# Tuning a helical minibinder against an Hsp90 ATPase activator homologue

The target is an Activator of Hsp90 ATPase homologue 1/2-like C-terminal domain-containing protein from an uncultured bacterium.

Target sequence: MWKMFIDKKVEINAPSSKVWDVITKNEYTKEWTSWFGSDVTVVSDWKLDSPVLWKTPDWKVDVEGNVTKVEPWKFLRYTVFDVGSGRYDVDEDDGVTFELSEKEGKTQLHMMHGDFWIMADGKKYYDMTEKSWDIILPKIKELAEK

Starting binder sequence: SSASSLSREEMEKILEELREMAMDFYREYVEFRRRRGEGGSEDQERRDRQLRWALRVLFRMIAALMDPLQRQ

Here is the predicted structure of the unmutated complex.
């Protein structure tokens, strides 16, 4: 079965607890999620099955999904469906995944995002989204390292 | 090394790539609007929103990179 996932790793000179805060707490996420759409706010309690909502300033939902796997400070996966596409059937690995591995006070952040293979014109959206992560991952690192 | 901070050269390269992507999406949007005709089916309305969303994201990323490059 063909799959198309963005797959990137970044080394962060900070403990995984801090990296977790940067990817989940609104005070940090608002600094890097704006690159997916200016002034977008991410709203979630980050519990299994809970909604993950990406809201514009007028509180309309731009992207929605739900948490499909979570291990605090170690692993987070959630689906993302833009309002234009609607929801559709996906495999267990679909969406955005953040996996954190801490060694000696430093964290490797492993980010995966897909599956773009199942999207119409998926390669174009893959390329756009990959460039977004090329901007965002350094920002996450910066915020985590202060 | 897999450096995570962006240099000026890296930002300029990403900006060039984003401009090319924006032109590709823009050309597709113009062609979509030309072919769409009069009535918007739900599928056509969905496609219109997706193309406009992609263009909005790309222009915002371009603007975000332009700001630090201009401050130099």
């Amino acid at each position: 079965m063909w799959k198309m996932f963005i797959d990137k790793k970044v080394e962060i000179n900070a403990p995984s607890s801090k990296v977790w805060d940067v990817i989940t707490k609104n005070e940090y996420t608002k600094e890097w999620t704006s690159w997916f759409g200016s002034d977008v706010t991410v709203v979630s309690d980050w519990k299994l099955d809970s909604p993950v909502l990406w809201k514009t300033p007028d509180w309309k939902v731009d992207v929605e999904g739900n948490v499909t796997k979570v291990e605090p400070w170690k692993f987070l996966r959630y689906t993302v469906f833009d309002v234009g596409s609607g929801r559709y059937d996906v495999d267990e690995d679909d969406g955005v995944t953040f996996e954190l591995s801490e060694k000696e006070g430093k964290t490797q952040l492993h980010m995966m995002h897909g599956d773009f293979w199942i999207m119409a014109d998926g390669k174009k959206y893959y390329d756009m989204t990959e460039k977004s992560w090329d901007i965002i991952l350094p920002k996450i690192k910066e915020l985590a390292e202060k | 090394s897999s450096a995570s901070s962006l240099s000026r050269e890296e930002m300029e390269k990403i900006l060039e790539e984003l401009r090319e992507m924006a032109m590709d999406f823009y050309r597709e949007y113009v062609e979509f609007r030309r072919r769409r005709g009069e009535g918007g089916s739900e599928d056509q309305e969905r496609r219109d929103r997706q193309l406009r969303w992609a263009l909005r994201v790309l222009f915002r990323m371009i603007a975000a990179l332009m700001d630090p490059l201009q401050r130099q």

All structures and binding effects here are predictions, not measurements, and may be mistaken.

## 1. Positions 18 and 64

Mutating the binder from L to V at position 18 and A to R at position 64 is predicted to boost binding. In helix 1, the shorter valine nearly loses contact with target K131. In helix 2, arginine keeps alanine's packing on target W35 and adds a hydrogen bond to S34, a plausible source of the gain. This becomes the working design.

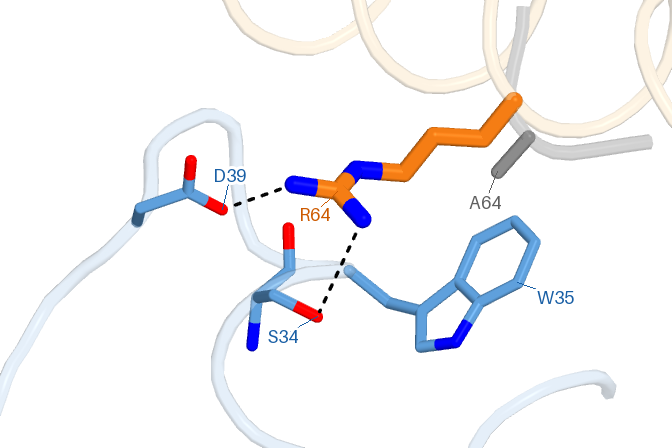
A to R at position 64 near target S34, W35 and D39, with the old side chain gray, the new one orange and target residues blue. These views use one predicted model apiece and draw its polar contacts as dashes; the text goes by what most predictions agree on, which may be fewer bonds.

## 2. Positions 21, 24 and 68

M to I at position 21, D to G at 24 and P to A at 68 are together expected to enhance affinity. Isoleucine retains target D127 and M128 but releases K131, which binder V18 now packs against. Position 24 only grazes target K124, and 68 makes no lasting contact. Removing a proline may steady helix 2, though the contacts leave the gain unexplained. All three mutations carry forward.

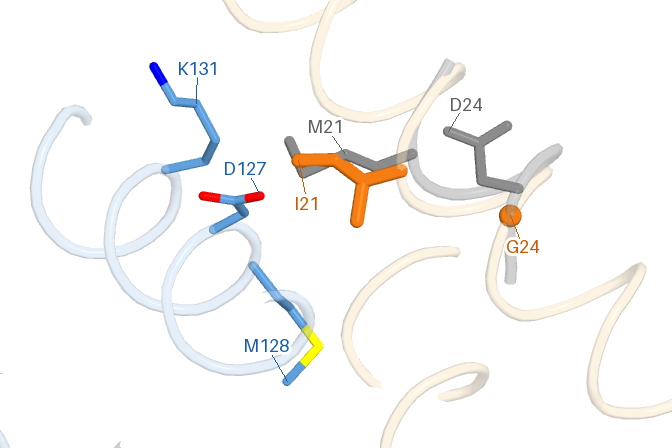
M to I at position 21 and D to G at 24, with target D127, M128 and K131.

## 3. Positions 58 and 64

With L to I at position 58 and R to Q at 64, predicted binding diminishes. Either residue at 58 rests on target M128. Glutamine keeps W35 but loses S34, suggesting that arginine's longer reach matters. The working design stands.

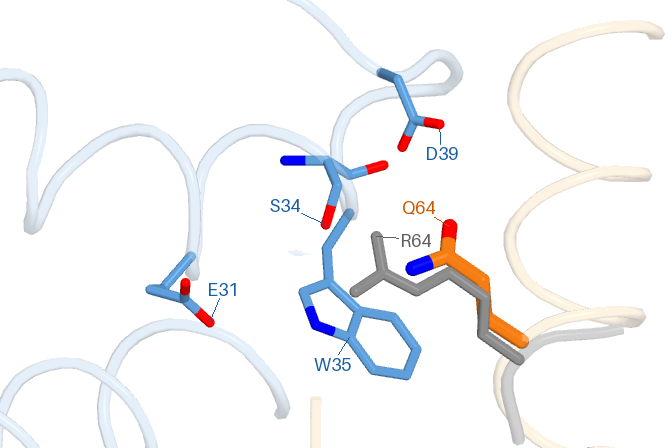
R to Q at position 64, with target E31, S34, W35 and D39.

## 4. Positions 5 and 60

Expected affinity rises with S to G at position 5 and R to N at 60. Position 5, in the N-terminal loop, skims target P138 before and after. Asparagine stays against target G37 but gives up S38 and a salt bridge to D39. Exposed salt bridges often contribute little, which may make that loss affordable, but does not explain a gain. Both mutations are kept.

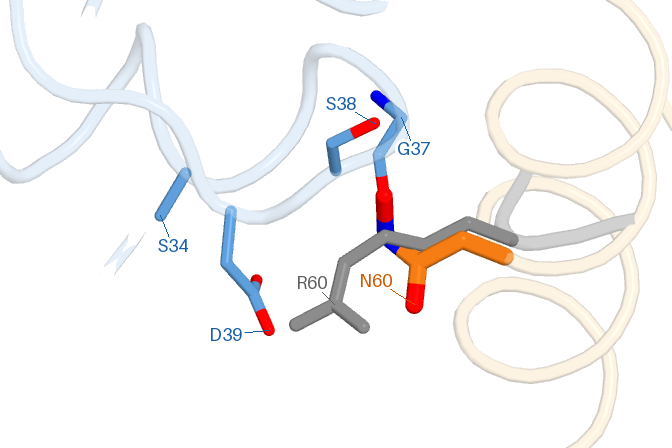
R to N at position 60, with target S34, G37, S38 and D39.

## 5. Positions 53 and 60

W to F at position 53 with N to Q at 60 is predicted to diminish binding. Tryptophan packs against target D82, Y125 and M128, whereas the smaller phenylalanine meets only D62. Glutamine adds hydrogen bonds to target S38, perhaps too little to offset the lost packing. Neither mutation is kept.

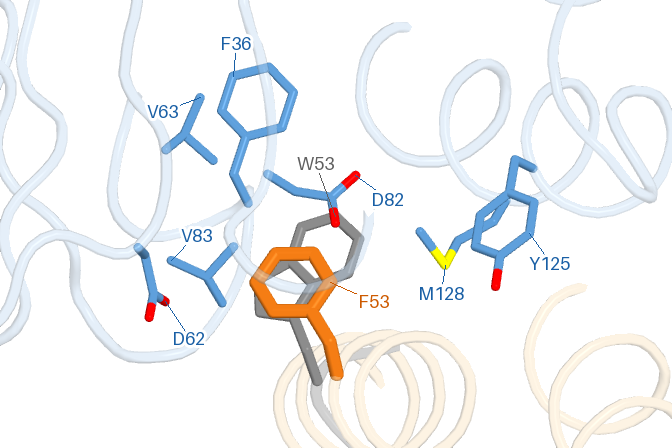
W to F at position 53, with target residues including D62, D82, Y125 and M128.

## 6. Positions 3, 25, 49 and 54

The combination of A to L at position 3, F to L at 25, R to K at 49 and A to I at 54 is expected to reduce affinity sharply. No reliable complex emerges, so only the old contacts can guide us. Binder F25 lies against target K124, Y125 and M128, and A54 also meets M128, while the other two positions contribute little contact. Losing the ring or crowding M128 could be responsible. The design is dropped.

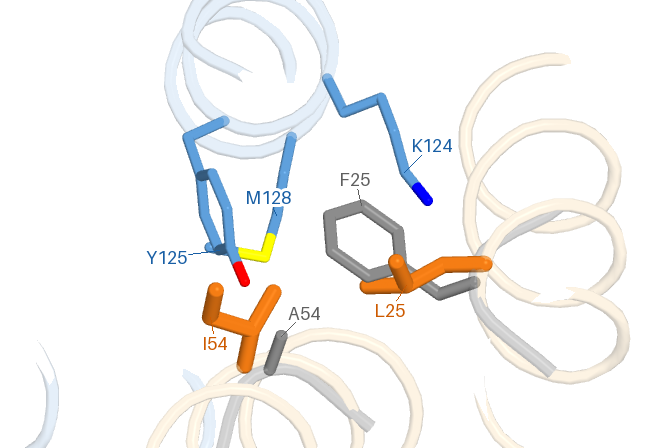
F to L at position 25 and A to I at 54, overlaid on the earlier pose with target K124, Y125 and M128.

## 7. Positions 2, 54, 58 and 68

Predicted binding falls steeply after S to K at position 2, A to S at 54, L to Y at 58 and A to F at 68. The placement is uncertain. Binder A54 and L58 both pack on target M128, where a polar serine and a bulky tyrosine may fit poorly. Positions 2 and 68 had little or no contact. The working design stays.

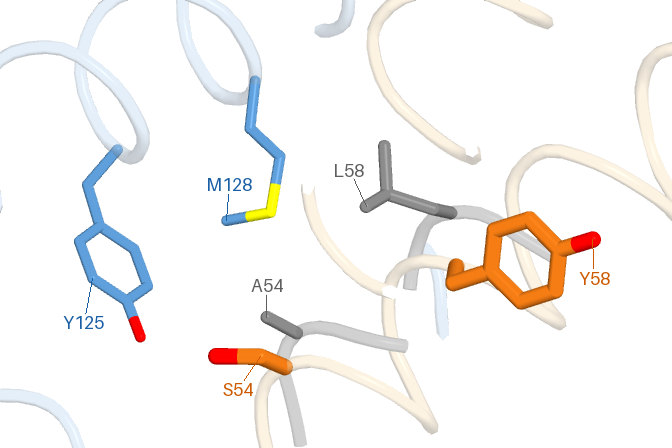
L to Y at position 58 and A to S at 54, overlaid on the earlier pose with target Y125 and M128.

## 8. Positions 24, 28 and 53

G to Y at position 24, E to N at 28 and W to V at 53 are predicted to diminish binding greatly, leaving no dependable pose. Asparagine lacks the charge for binder E28's salt bridge to target K124, a residue that tyrosine at 24 might also crowd. Valine probably cannot span the target's D82, Y125 and M128 as tryptophan does. None is retained.

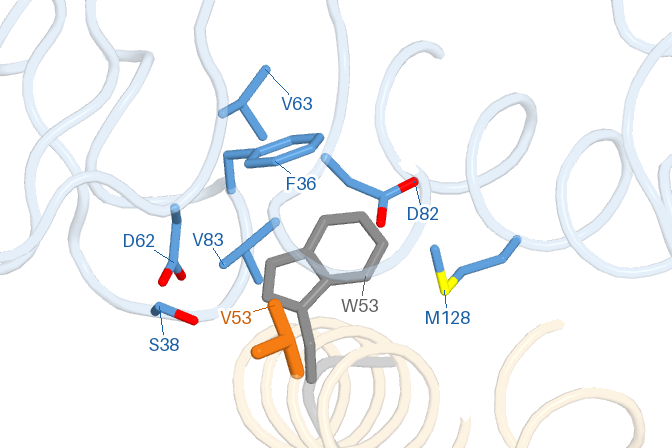
W to V at position 53, overlaid on the earlier pose with target residues including D62, D82 and M128.

## 9. Positions 6, 17, 25 and 57

A large loss of affinity is expected from L to M at position 6, E to K at 17, F to L at 25 and V to Y at 57. The binder cannot be placed with confidence. Lysine would swap a salt bridge to target K131 for repulsion, and the ring at 25 is again removed. Binder L6 had packed on target I135 and P138, while V57 had no stable partner. No single cause can be isolated, and the design is discarded.

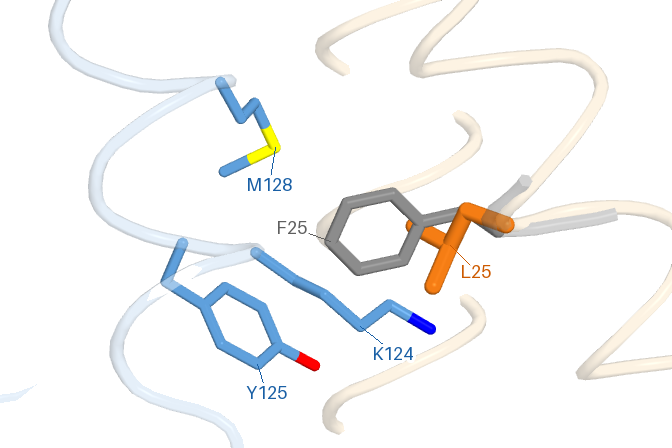
F to L at position 25, overlaid on the earlier pose with target K124, Y125 and M128.

## 10. Positions 57 and 64

V to Q at position 57 and R to K at 64 are expected to reduce affinity substantially, and the pose becomes unreliable. Lysine preserves charge but lacks the flat guanidinium group of binder R64, which packs on target W35 and hydrogen-bonds to the S34 backbone. V57 has no steady target contact, though its replacement could still matter. Both mutations are set aside.

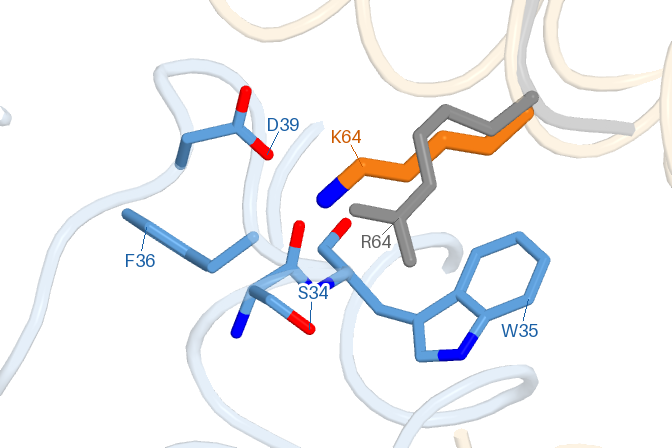
R to K at position 64, overlaid on the earlier pose with target S34, W35, F36 and D39.

## 11. Positions 6 and 49

Changing L to Y at position 6 and R to Q at 49 strongly diminishes predicted binding, with no trustworthy complex. Tyrosine may be too large for leucine's place against target I135 and P138. Binder R49 only brushes target V83, so its contacts explain little. The working design is unchanged.

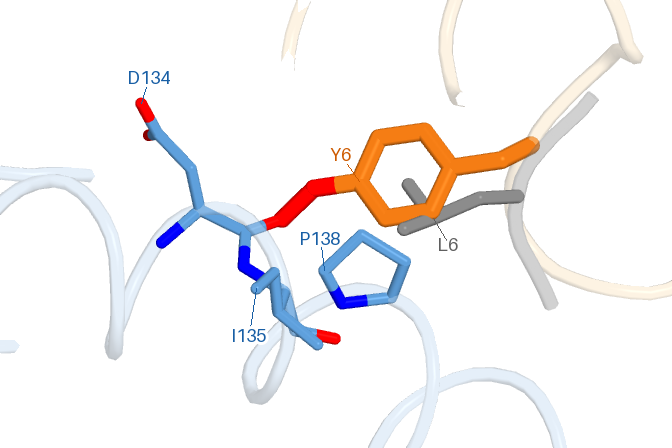
L to Y at position 6, with target D134, I135 and P138.

## 12. Positions 58 and 61

For L to A at position 58 and M to Y at 61, expected affinity drops markedly and the binding mode is unresolved. Alanine could leave a gap beside target M128, while a rigid tyrosine may not fit where flexible methionine meets target S132 and I135. Neither carries forward.

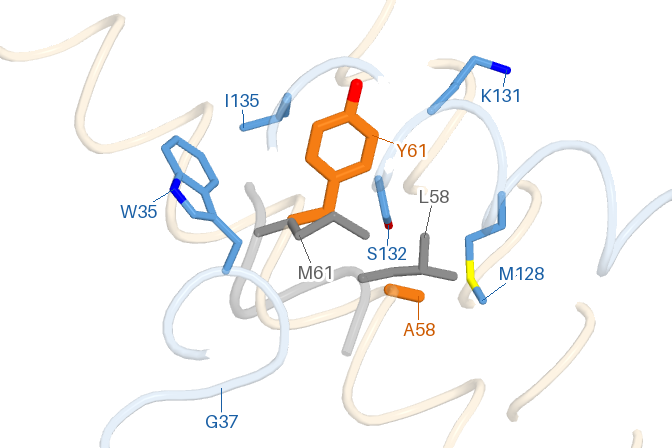
M to Y at position 61 and L to A at 58, with target residues including W35, M128, S132 and I135.

## 13. Positions 17 and 68

E to Y at position 17 and A to L at 68 are predicted to diminish binding severely. Tyrosine still packs on target K131 and removes a like-charge approach to D134, but forfeits the K131 salt bridge. Leucine gains contact with target W35. The lost charge pair is the likelier cause, though untested alone. The design is dropped.

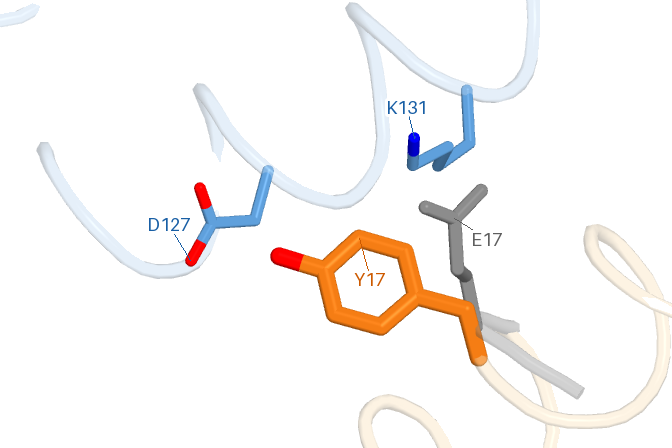
E to Y at position 17, with target D127 and K131.

## 14. Positions 4, 53, 58 and 70

Together, S to T at position 4, W to F at 53, L to H at 58 and Q to A at 70 are expected to enhance affinity. Threonine settles onto target W35 and I135, which serine only grazed, and position 70 stays out of contact. Phenylalanine packs on target D62 and D82 but leaves Y125 and M128, both of which H58 now meets. Histidine may thus cover surface that tryptophan vacates, which could explain the contrast with design 5. This becomes the working design.

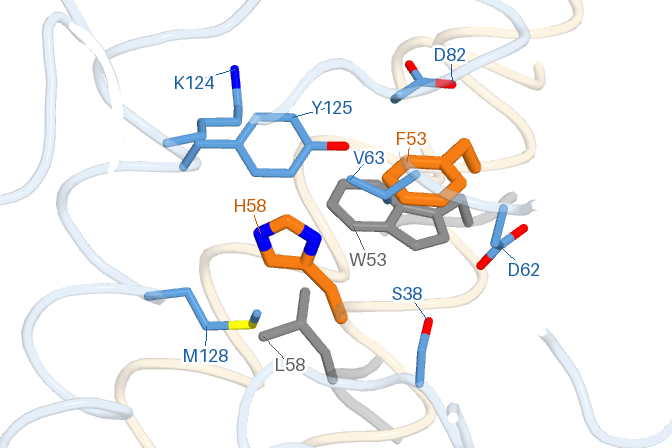
W to F at position 53 and L to H at 58, with target residues including D62, D82, Y125 and M128.

## 15. Positions 29 and 32

Y to F at position 29 and F to N at 32 reduce expected affinity. Neither helix 1 position steadily touches the target, before or after. Binder F25 loses target Y125 while L6 gains I135, hinting at an indirect shift in how the binder sits. The working design stands.

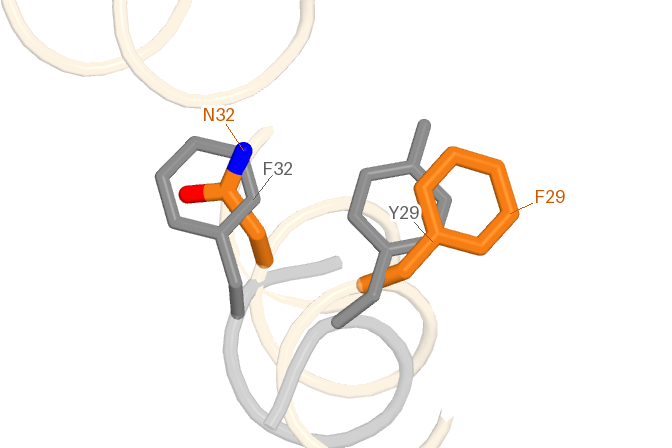
Y to F at position 29 and F to N at 32, with no target residue near enough to draw.

## 16. Positions 49, 53, 64 and 65

R to K at position 49, F to M at 53, R to L at 64 and L to K at 65 are predicted to diminish binding greatly, yielding no credible pose. Leucine cannot make binder R64's hydrogen bond to target S34, and lysine at 65 puts a charge where leucine met W35. Binder R49's bond to the target G84 backbone and F53's packing on D62 and D82 are also at risk. None is kept.

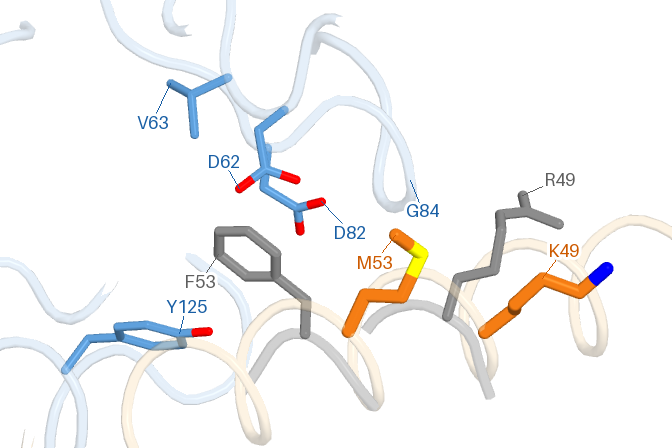
F to M at position 53 and R to K at 49, overlaid on the earlier pose with target residues including D62, D82 and G84.

## What the predictions favor

Design 14 is the best overall, with a confidently modelled interface and far stronger predicted binding than the start.

Final binder sequence: SSATGLSREEMEKILEEVREIAMGFYREYVEFRRRRGEGGSEDQERRDRQLRFALRVHFNMIARLMDALARQ

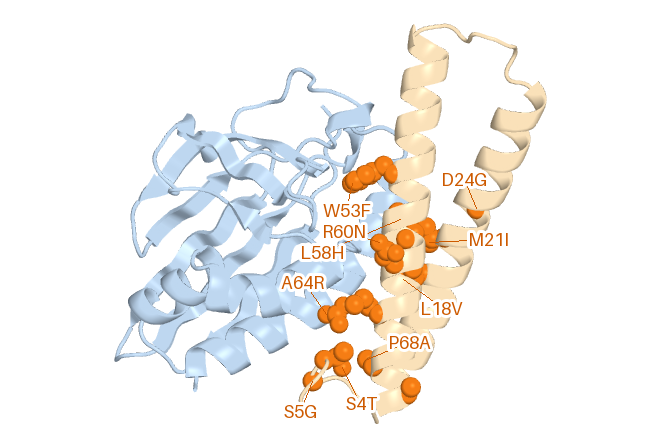
The final complex, with the target pale blue, the binder pale orange and side chains that differ from the start as orange spheres.

Because mutations came in groups, each preference is an inference. Around target K124, Y125 and M128, the predictions favor close packing from binder I21, aromatic F25, small A54 and medium-sized H58. Position 53 appears to need an aromatic ring, with phenylalanine favored in the design that also has H58.

Near target S34 and W35, they favor arginine at binder position 64, supported by nonpolar M61 and L65 and by T4 in the loop. A compact asparagine at 60 suits target G37. Binder E17, R47 and R56 supply charges opposite to target K131, D121 and D62, and R49 reaches the G84 backbone.

The predictions discourage replacing binder E17, F25 or R64, placing tyrosine at 6, 58 or 61, and assuming that positions away from the interface, such as 29 and 32, are free to change.